# Fitting a nanobody to a helical face of a DUF4880 protein

How do you grip a surface that is both oily and charged? On the helices of our target, a DUF4880 domain-containing protein from Burkholderiales, aromatic rings and leucines lie among acids and arginines. A binder has to cover the greasy parts while compensating any polar group it takes away from water.

Here is the target: MTQEQDDPIWSTAWQWVQREYDHESFDARARAEMTAWLLADPLHRKAYDRAARLWLLAGLVPPAATE

And here is our starting binder, a 126-residue nanobody: QVQLQESGGGLVQAGGSLRLSCAASERISNFYFMGWFRQGPGKEREFAAAILLSLGTAYYADSVKGRFTISRDNDKNTVYLQMNSLKPDDTAVYYCAAIPRNSSGSGRGFRRFAYWGQGTQVTVSS

A model of the two together, with the target as the first chain:
Amino acid sequence: MTQEQDDPIWSTAWQWVQREYDHESFDARARAEMTAWLLADPLHRKAYDRAARLWLLAGLVPPAATE
Amino acid sequence: QVQLQESGGGLVQAGGSLRLSCAASERISNFYFMGWFRQGPGKEREFAAAILLSLGTAYYADSVKGRFTISRDNDKNTVYLQMNSLKPDDTAVYYCAAIPRNSSGSGRGFRRFAYWGQGTQVTVSS
């Protein structure tokens, strides 16, 4: 298990990616809040980029094991 | 409502290059991701490349990384796939697809991509 999985920045980034995708609760207010968070720290943007990549790739790979 | 139209496919010799275009009927900045998928003869559809449209970050399948480059032109509402060092295994129908930012739909896998083009054939001869 990596240290990044316990990181609050990672957890927050992942939550933003999930909220943005499942967007019934992602209105203009939420977008502004996310944007402010992304701009507050370069590490936040880096974590968001990593989370978005994981979200994209996990959505493309079926739950069954593949190699 | 949203229309995606691919162009630029064709026949090319191995080692050659092609550039695919995907024109959208709306501003591409309104999408979360746009990307390219491909389906070769007798194979399942697979991810090739995508761009996160808010930040411009590109993501690639391992099989194309270093050879393919995804890019965008927001003014033309178009996403491009530059394909270099093409191999016969790259032969496929290439589909443009997009994930909307404000979609109420949910899903897994390719169903997250709500909009799809008709596909353009790329054939790489040896």

Every structure and binding outcome we will discuss is a computational estimate, and none has been measured. Numbering runs sequentially along each chain, without an antibody scheme. Each round makes one or more swaps in the running best binder, often in its binding loops, CDR1, CDR2 and CDR3.

## Round 1: Positions 32 and 112

We begin with Y32→D + R112→Y. Binder Y32, in CDR1, lies against target E20 and W55 and hydrogen-bonds to Y48. Binder R112, in CDR3, rests on target Y21 and W55 and bonds to the W55 backbone.

The binder bearing these swaps is predicted to engage the target less tightly than the starting design, which we keep. No reliable pose emerges. An aspartate beside target E20 could be repelled, but either swap may be responsible.

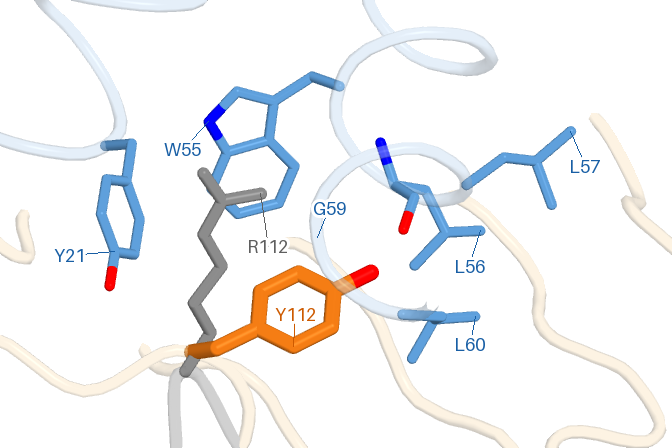
R112→Y is laid onto the earlier pose near target Y21 and W55, with the old side chain gray, the new one orange and target residues blue. Dashes in these pictures mark polar contacts in a single prediction; only those that persist from model to model count as bonds in the text.

## Round 2: Positions 32 and 52

Next comes Y32→S + L52→V. The first removes that same ring from target E20 and W55; the second shortens a CDR2 leucine that just grazes target Y48 and A52.

If we introduce the pair, we expect looser binding, so neither stays. The model cannot place this binder with confidence. Both side chains shrink, possibly leaving gaps.

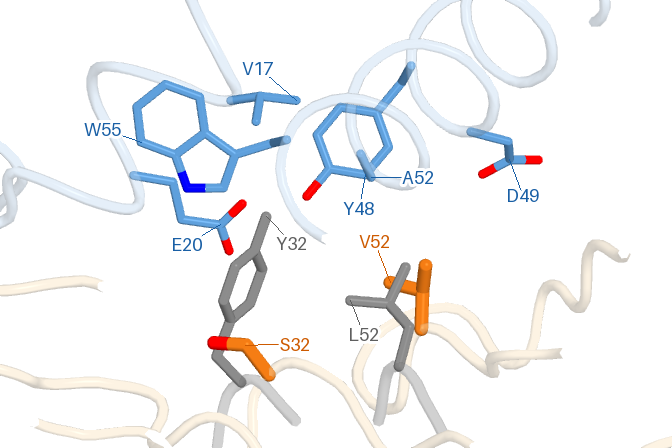
Y32→S + L52→V is shown with target E20, Y48, A52 and W55.

## Round 3: Position 52

Now take L52→V alone, trimming the leucine beside target Y48 and A52.

This binder should bind less avidly than the running best, and we set it aside. Again the pose is uncertain. Even a light contact can matter: valine has less reach and branches closer to the backbone, which may disturb the loop.

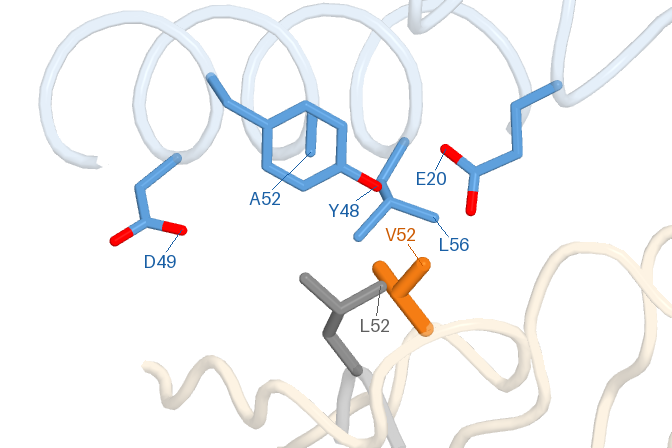
L52→V is shown with target Y48, A52 and L56.

## Round 4: Position 101

With R101→F we replace a CDR3 arginine that forms a salt bridge to target E20.

The binder bearing it is predicted to engage the target more tightly, and becomes the running best. The ring settles against target E20, Y21 and H23. An exposed salt bridge competes with water and often earns little, so covering this patch with a flat, nonpolar side chain is probably worth more.

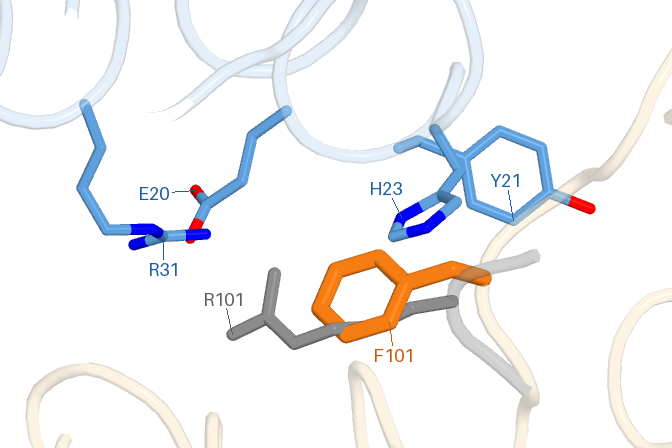
R101→F is shown near target E20, Y21 and H23, with the old binder laid onto the new pose.

## Round 5: Position 54

S54→N changes a CDR2 serine that, in the running best, hydrogen-bonds to target E20.

If we introduce it, the prediction is much looser binding, with no dependable pose. The serine stays. Asparagine can donate hydrogen bonds too, but its longer amide may not fit the geometry that suits a small hydroxyl.

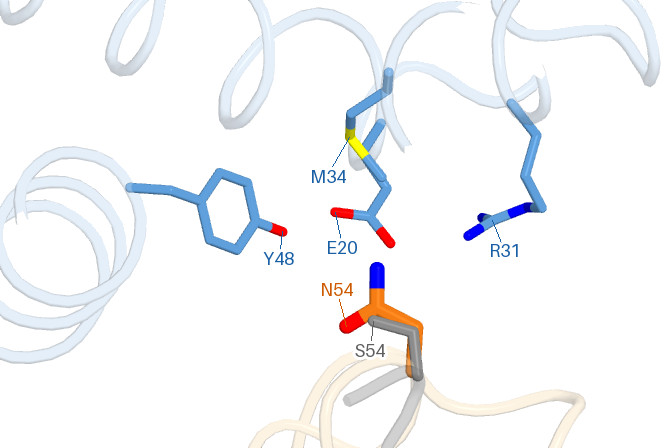
S54→N is laid onto the earlier pose near target E20, R31 and Y48.

## Round 6: Positions 104 and 109

S104→N + G109→R alters CDR3, where the serine brushes target E24 and the glycine brushes target G59.

This binder should bind about as avidly as the running best, which we retain. Binder N104 still only skims target E24, and binder R109 finds no lasting partner. Elsewhere, binder N102 gains a hydrogen bond to target D22, while binder L55 and Y59 lose contacts with target R45 and D49, respectively. Both swapped positions seem peripheral.

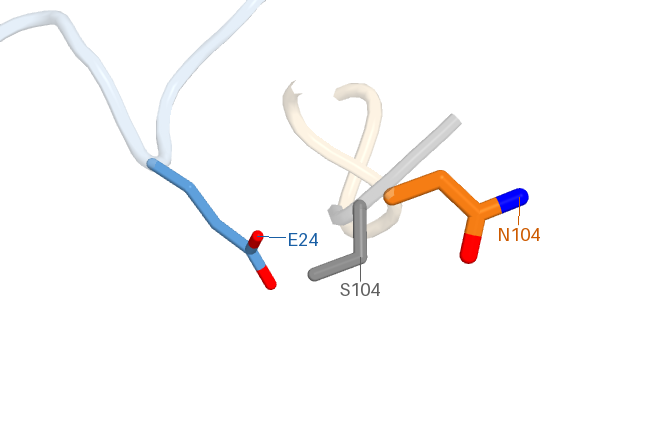
S104→N is shown beside target E24.

## Round 7: Positions 55 and 111

Consider L55→T + R111→L. Binder L55, in CDR2, nestles against target L38, R45 and Y48, while binder R111, in CDR3, has no regular partner.

The binder bearing both is predicted to engage the target far less tightly, and is dropped. We get no trustworthy pose. Putting a short, polar threonine on that largely nonpolar patch is the natural suspect, though the arginine could matter for loop shape.

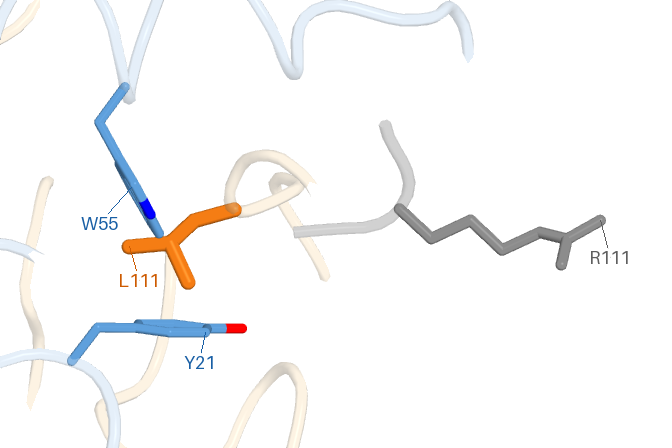
R111→L is laid onto the earlier pose near target Y21 and W55.

## Round 8: Positions 52 and 109

In L52→V + G109→L, the leucine we replace now sits against target Y48, and the glycine lightly meets target G59.

If we introduce these, we expect much looser binding, and the running best stands. No convincing pose appears. Valine was already unfavorable alone in round 3; whether the new leucine adds to the cost is unclear.

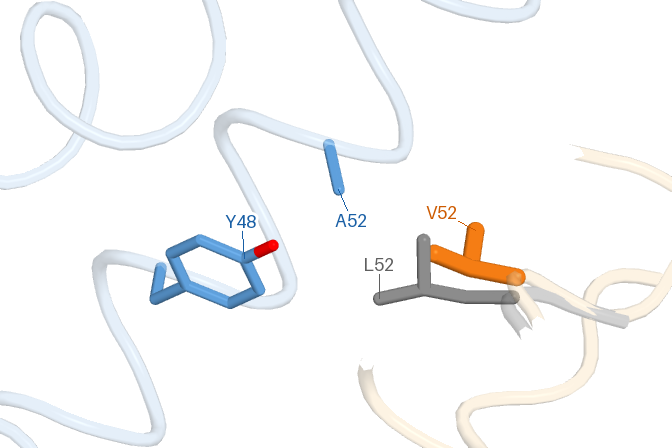
L52→V is laid onto the earlier pose near target Y48 and A52.

## Round 9: Position 32

Y32→H tries a smaller ring. In the running best, this tyrosine lies against target E20, Y21 and W55 and hydrogen-bonds to the backbone of V17.

The histidine binder should bind less avidly, so we keep tyrosine. Binder H32 touches and bonds to target E20 but leaves Y21 and W55. Binder F101 shifts from target H23 toward F26 and R31, and binder S54 and T57 lose hydrogen bonds to the target. A new polar contact apparently cannot replace the larger ring's aromatic packing.

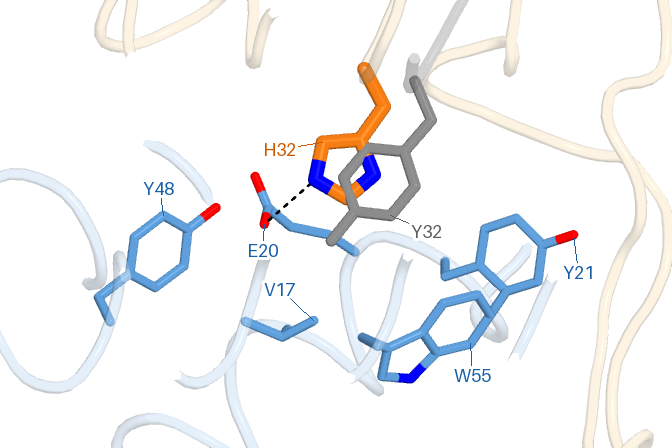
Y32→H is shown with target V17, E20, Y21 and W55.

## Round 10: Positions 32 and 54

Y32→G + S54→Y removes the ring lying on target E20, Y21 and W55, and puts a ring in place of the serine bonded to E20.

The binder bearing them is predicted to engage the target less tightly, and goes no further. The pose shifts: binder G32 scarcely reaches target Y21, and binder Y54 lands on target L38. Binder F33 and L52 pick up contacts while binder F47, L55 and T57 lose some. The new packing probably fails to repay what was lost around target E20.

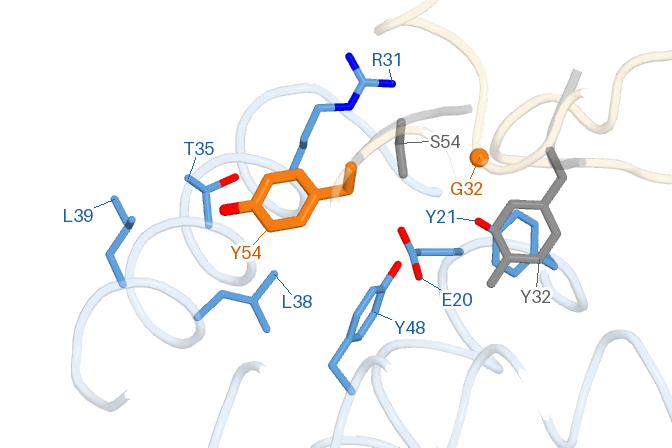
Y32→G + S54→Y is shown with target E20, Y21, L38 and Y48.

## Round 11: Positions 32 and 109

Y32→F + G109→P deletes the hydroxyl that bonds to the target V17 backbone and stiffens CDR3 where it skims target G59.

If we introduce both, we expect tighter binding, and this becomes the running best. Binder F32 keeps the packing on target E20, Y21 and W55, while binder P109 makes no persistent contact. Binder F33 now meets target A52, and binder A50 meets target L56. The hydroxyl seems dispensable, but the gain could come from either the greasier ring or a stiffer loop.

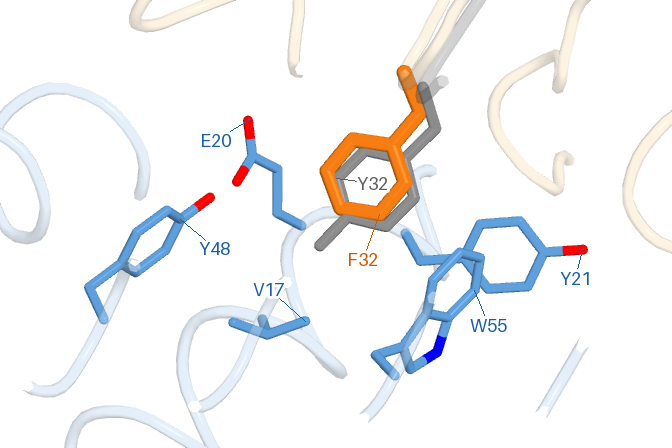
Y32→F is shown with target V17, E20, Y21 and W55.

## Round 12: Positions 52 and 102

Next is L52→Y + N102→Y. Binder L52 rests on target Y48. Binder N102, in CDR3, lies against target Y21, pairs with it backbone to backbone, and hydrogen-bonds to D22.

This binder should bind far less avidly than the running best, so we discard it. Yet binder Y52 bonds to target E20 and Y48 and touches A52, while binder Y102 covers target Y21 and D22 and extends the backbone pairing to H23. Binder F33 loses target A52, perhaps through crowding, but the contacts do not explain so large a drop.

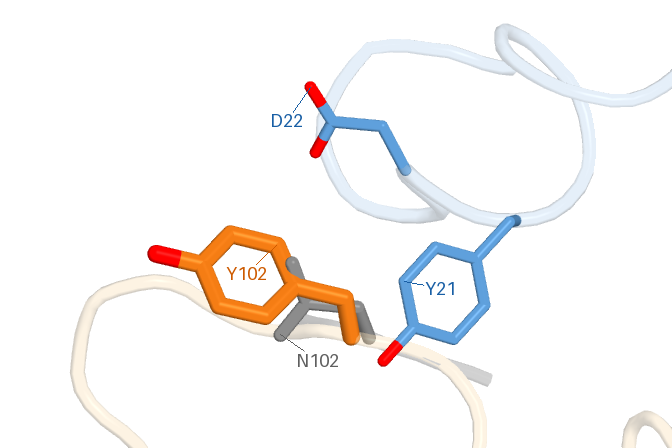
N102→Y is shown with target Y21 and D22.

## Round 13: Positions 102 and 110

N102→L + F110→Q replaces that asparagine at target Y21 and D22, along with a CDR3 phenylalanine that currently has no stable target contact.

The binder bearing these is predicted to engage the target more tightly, and we carry both forward. Binder L102 lies against target Y21 and D22, with backbone bonds to Y21 and H23; binder Q110 remains unengaged. Leucine may seat the loop better, and glutamine may suit an exposed spot. Tyrosine at 102 made the same contacts, which casts suspicion on L52→Y in round 12 without proving it.

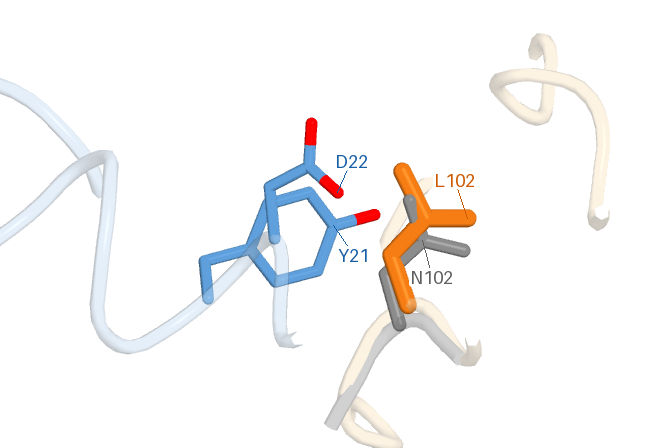
N102→L is shown with target Y21 and D22.

## Round 14: Positions 57, 59 and 103

Now we make T57→I + Y59→V + S103→T. In CDR2, binder T57 hydrogen-bonds to target R45 and D49, while binder Y59 bonds to the target D49 backbone and lies on R53 and L56. Binder S103, in CDR3, has no consistent partner.

If we introduce all three, we expect tighter binding, giving a new running best. Binder I57 fits against target Y48, D49 and R53, binder V59 against target R53, L56 and L57, and binder T103 stays free. Binder F47 also reaches target L57, and the binder A58 backbone bonds to target R53, though binder F33 and L55 each give up some packing. Compact nonpolar side chains plausibly fit this helix more closely, but no swap is tested alone.

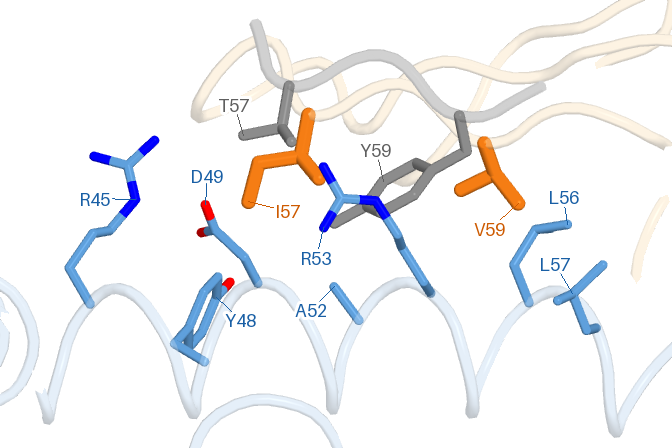
T57→I + Y59→V is shown with target Y48, D49, R53, L56 and L57.

## Round 15: Positions 32, 101 and 112

F32→Y + F101→R + R112→K restores two starting residues and exchanges one base for another. Both phenylalanines touch target E20 and Y21, while the arginine lies along target W55 and G59, bonding to the W55 backbone.

This binder should bind far less avidly, and the running best holds. Binder Y32 regains its bond to target V17. Binder R101 bonds to the target E20 backbone but sits near the like charge of target R31, and binder K112 loses its hold. Repulsion and the loss of arginine's flat guanidinium from target W55 may both contribute.

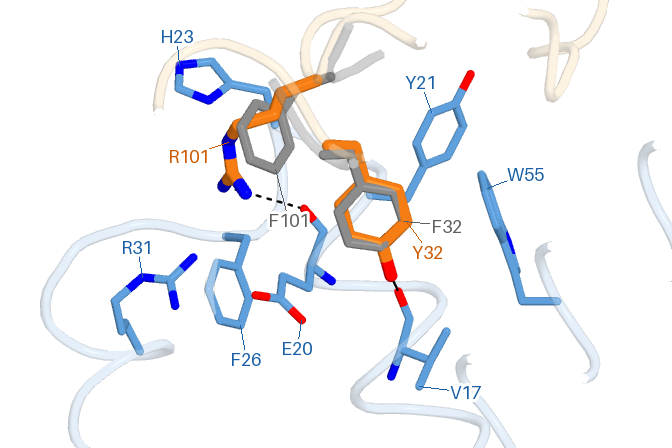
F32→Y + F101→R is shown with target E20, Y21, H23, R31 and W55.

## Round 16: Positions 32 and 55

F32→A + L55→I cuts back the ring on target E20, Y21 and W55 and reshapes the leucine on target Y48.

The binder bearing them is predicted to engage the target far less tightly, so both are rejected. Its pose cannot be settled. Losing the ring fits the earlier results at position 32, although isoleucine's branching may also hurt.

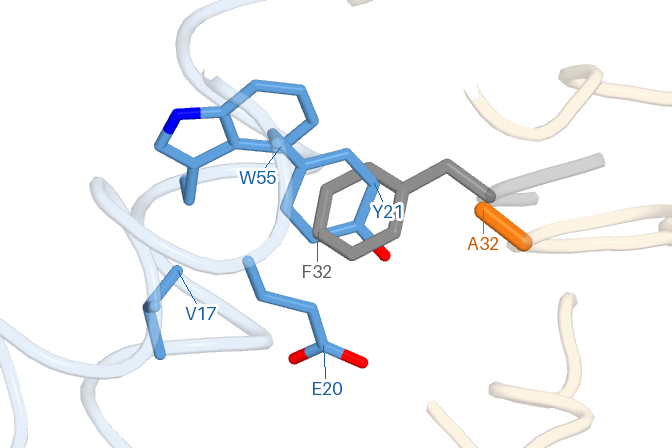
F32→A is shown with target V17, E20, Y21 and W55.

## Round 17: Positions 101 and 104

F101→T + S104→T puts threonine in place of the ring on target E20, Y21 and H23, and of the serine now against target E24.

If we introduce these, we expect looser binding, and we keep neither. Binder T104 holds on to target E24 and binder I99 gains target Y21, but binder T101 only grazes the ring's former partners. Lost coverage there is the likelier cause.

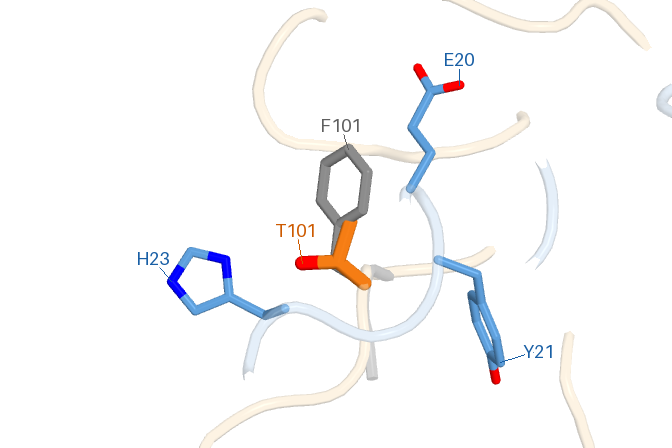
F101→T is shown with target E20, Y21 and H23.

## Round 18: Positions 57 and 110

I57→Y + Q110→L enlarges the residue lying on target Y48, D49 and R53, and replaces a glutamine that brushes target P63.

This binder should bind far less avidly than the running best, which stays. Binder Y57 retains only target D49, and binder L110 just skims target Y21 and W55. Binder A50 loses target L56, and binder F101 loses target Y21. The tyrosine may be too bulky to seat, though the leucine could share the blame.

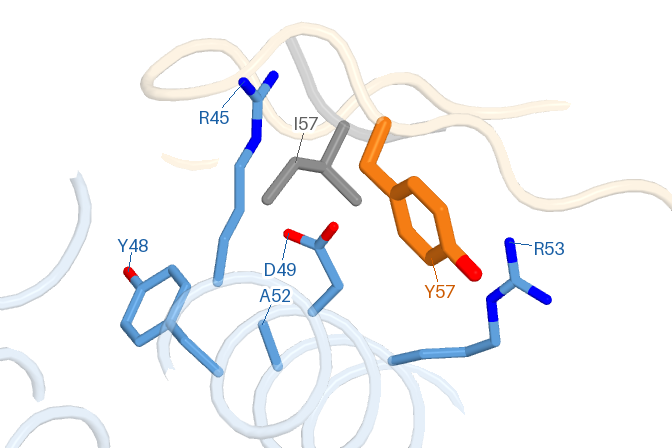
I57→Y is shown with target Y48, D49 and R53.

## What this target asks of a binder

The best design overall comes from round 14 and carries Y32→F + T57→I + Y59→V + R101→F + N102→L + S103→T + G109→P + F110→Q. It is predicted to bind far more tightly than the start, with a confidently modelled interface.

Its sequence is: QVQLQESGGGLVQAGGSLRLSCAASERISNFFFMGWFRQGPGKEREFAAAILLSLGIAVYADSVKGRFTISRDNDKNTVYLQMNSLKPDDTAVYYCAAIPFLTSGSGRPQRRFAYWGQGTQVTVSS

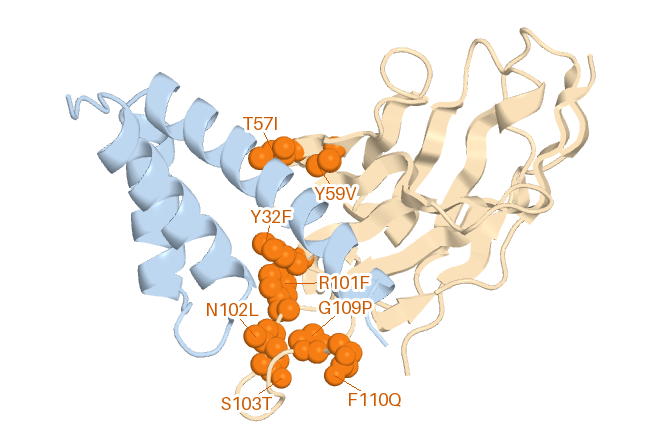
The whole final complex shows the target in pale blue, the binder in pale orange and the side chains that differ from the start as orange spheres.

The predictions favor aromatic cover around target E20 and Y21, supplied by phenylalanines at binder positions 32 and 101. The evidence is cleanest at 101, where a single swap improves on a salt bridge. Nearby, they favor the small hydroxyl of binder S54 for target E20, and binder L102, whose backbone pairs with the target loop.

Along the helix from target Y48 to L60, they favor well-fitted nonpolar side chains: leucine at binder 52 and 55, isoleucine at 57 and valine at 59. Binder F33, F37, F47, A50, I99 and F113, never varied here, cover the greasy strip of target W55, L56, L57 and L60. Arginine is worth keeping at binder 112, against target W55, though it is never tested alone. Binder positions 103, 109 and 110 make little direct contact.

The predictions argue against small or polar replacements for the two rings, positive charge near target R31, valine at binder 52 and asparagine at binder 54. More tentatively, they disfavor threonine or isoleucine at binder 55 and tyrosine at binder 52, 54 or 57. On this face, they tend to reward a close fit more than an extra hydrogen bond.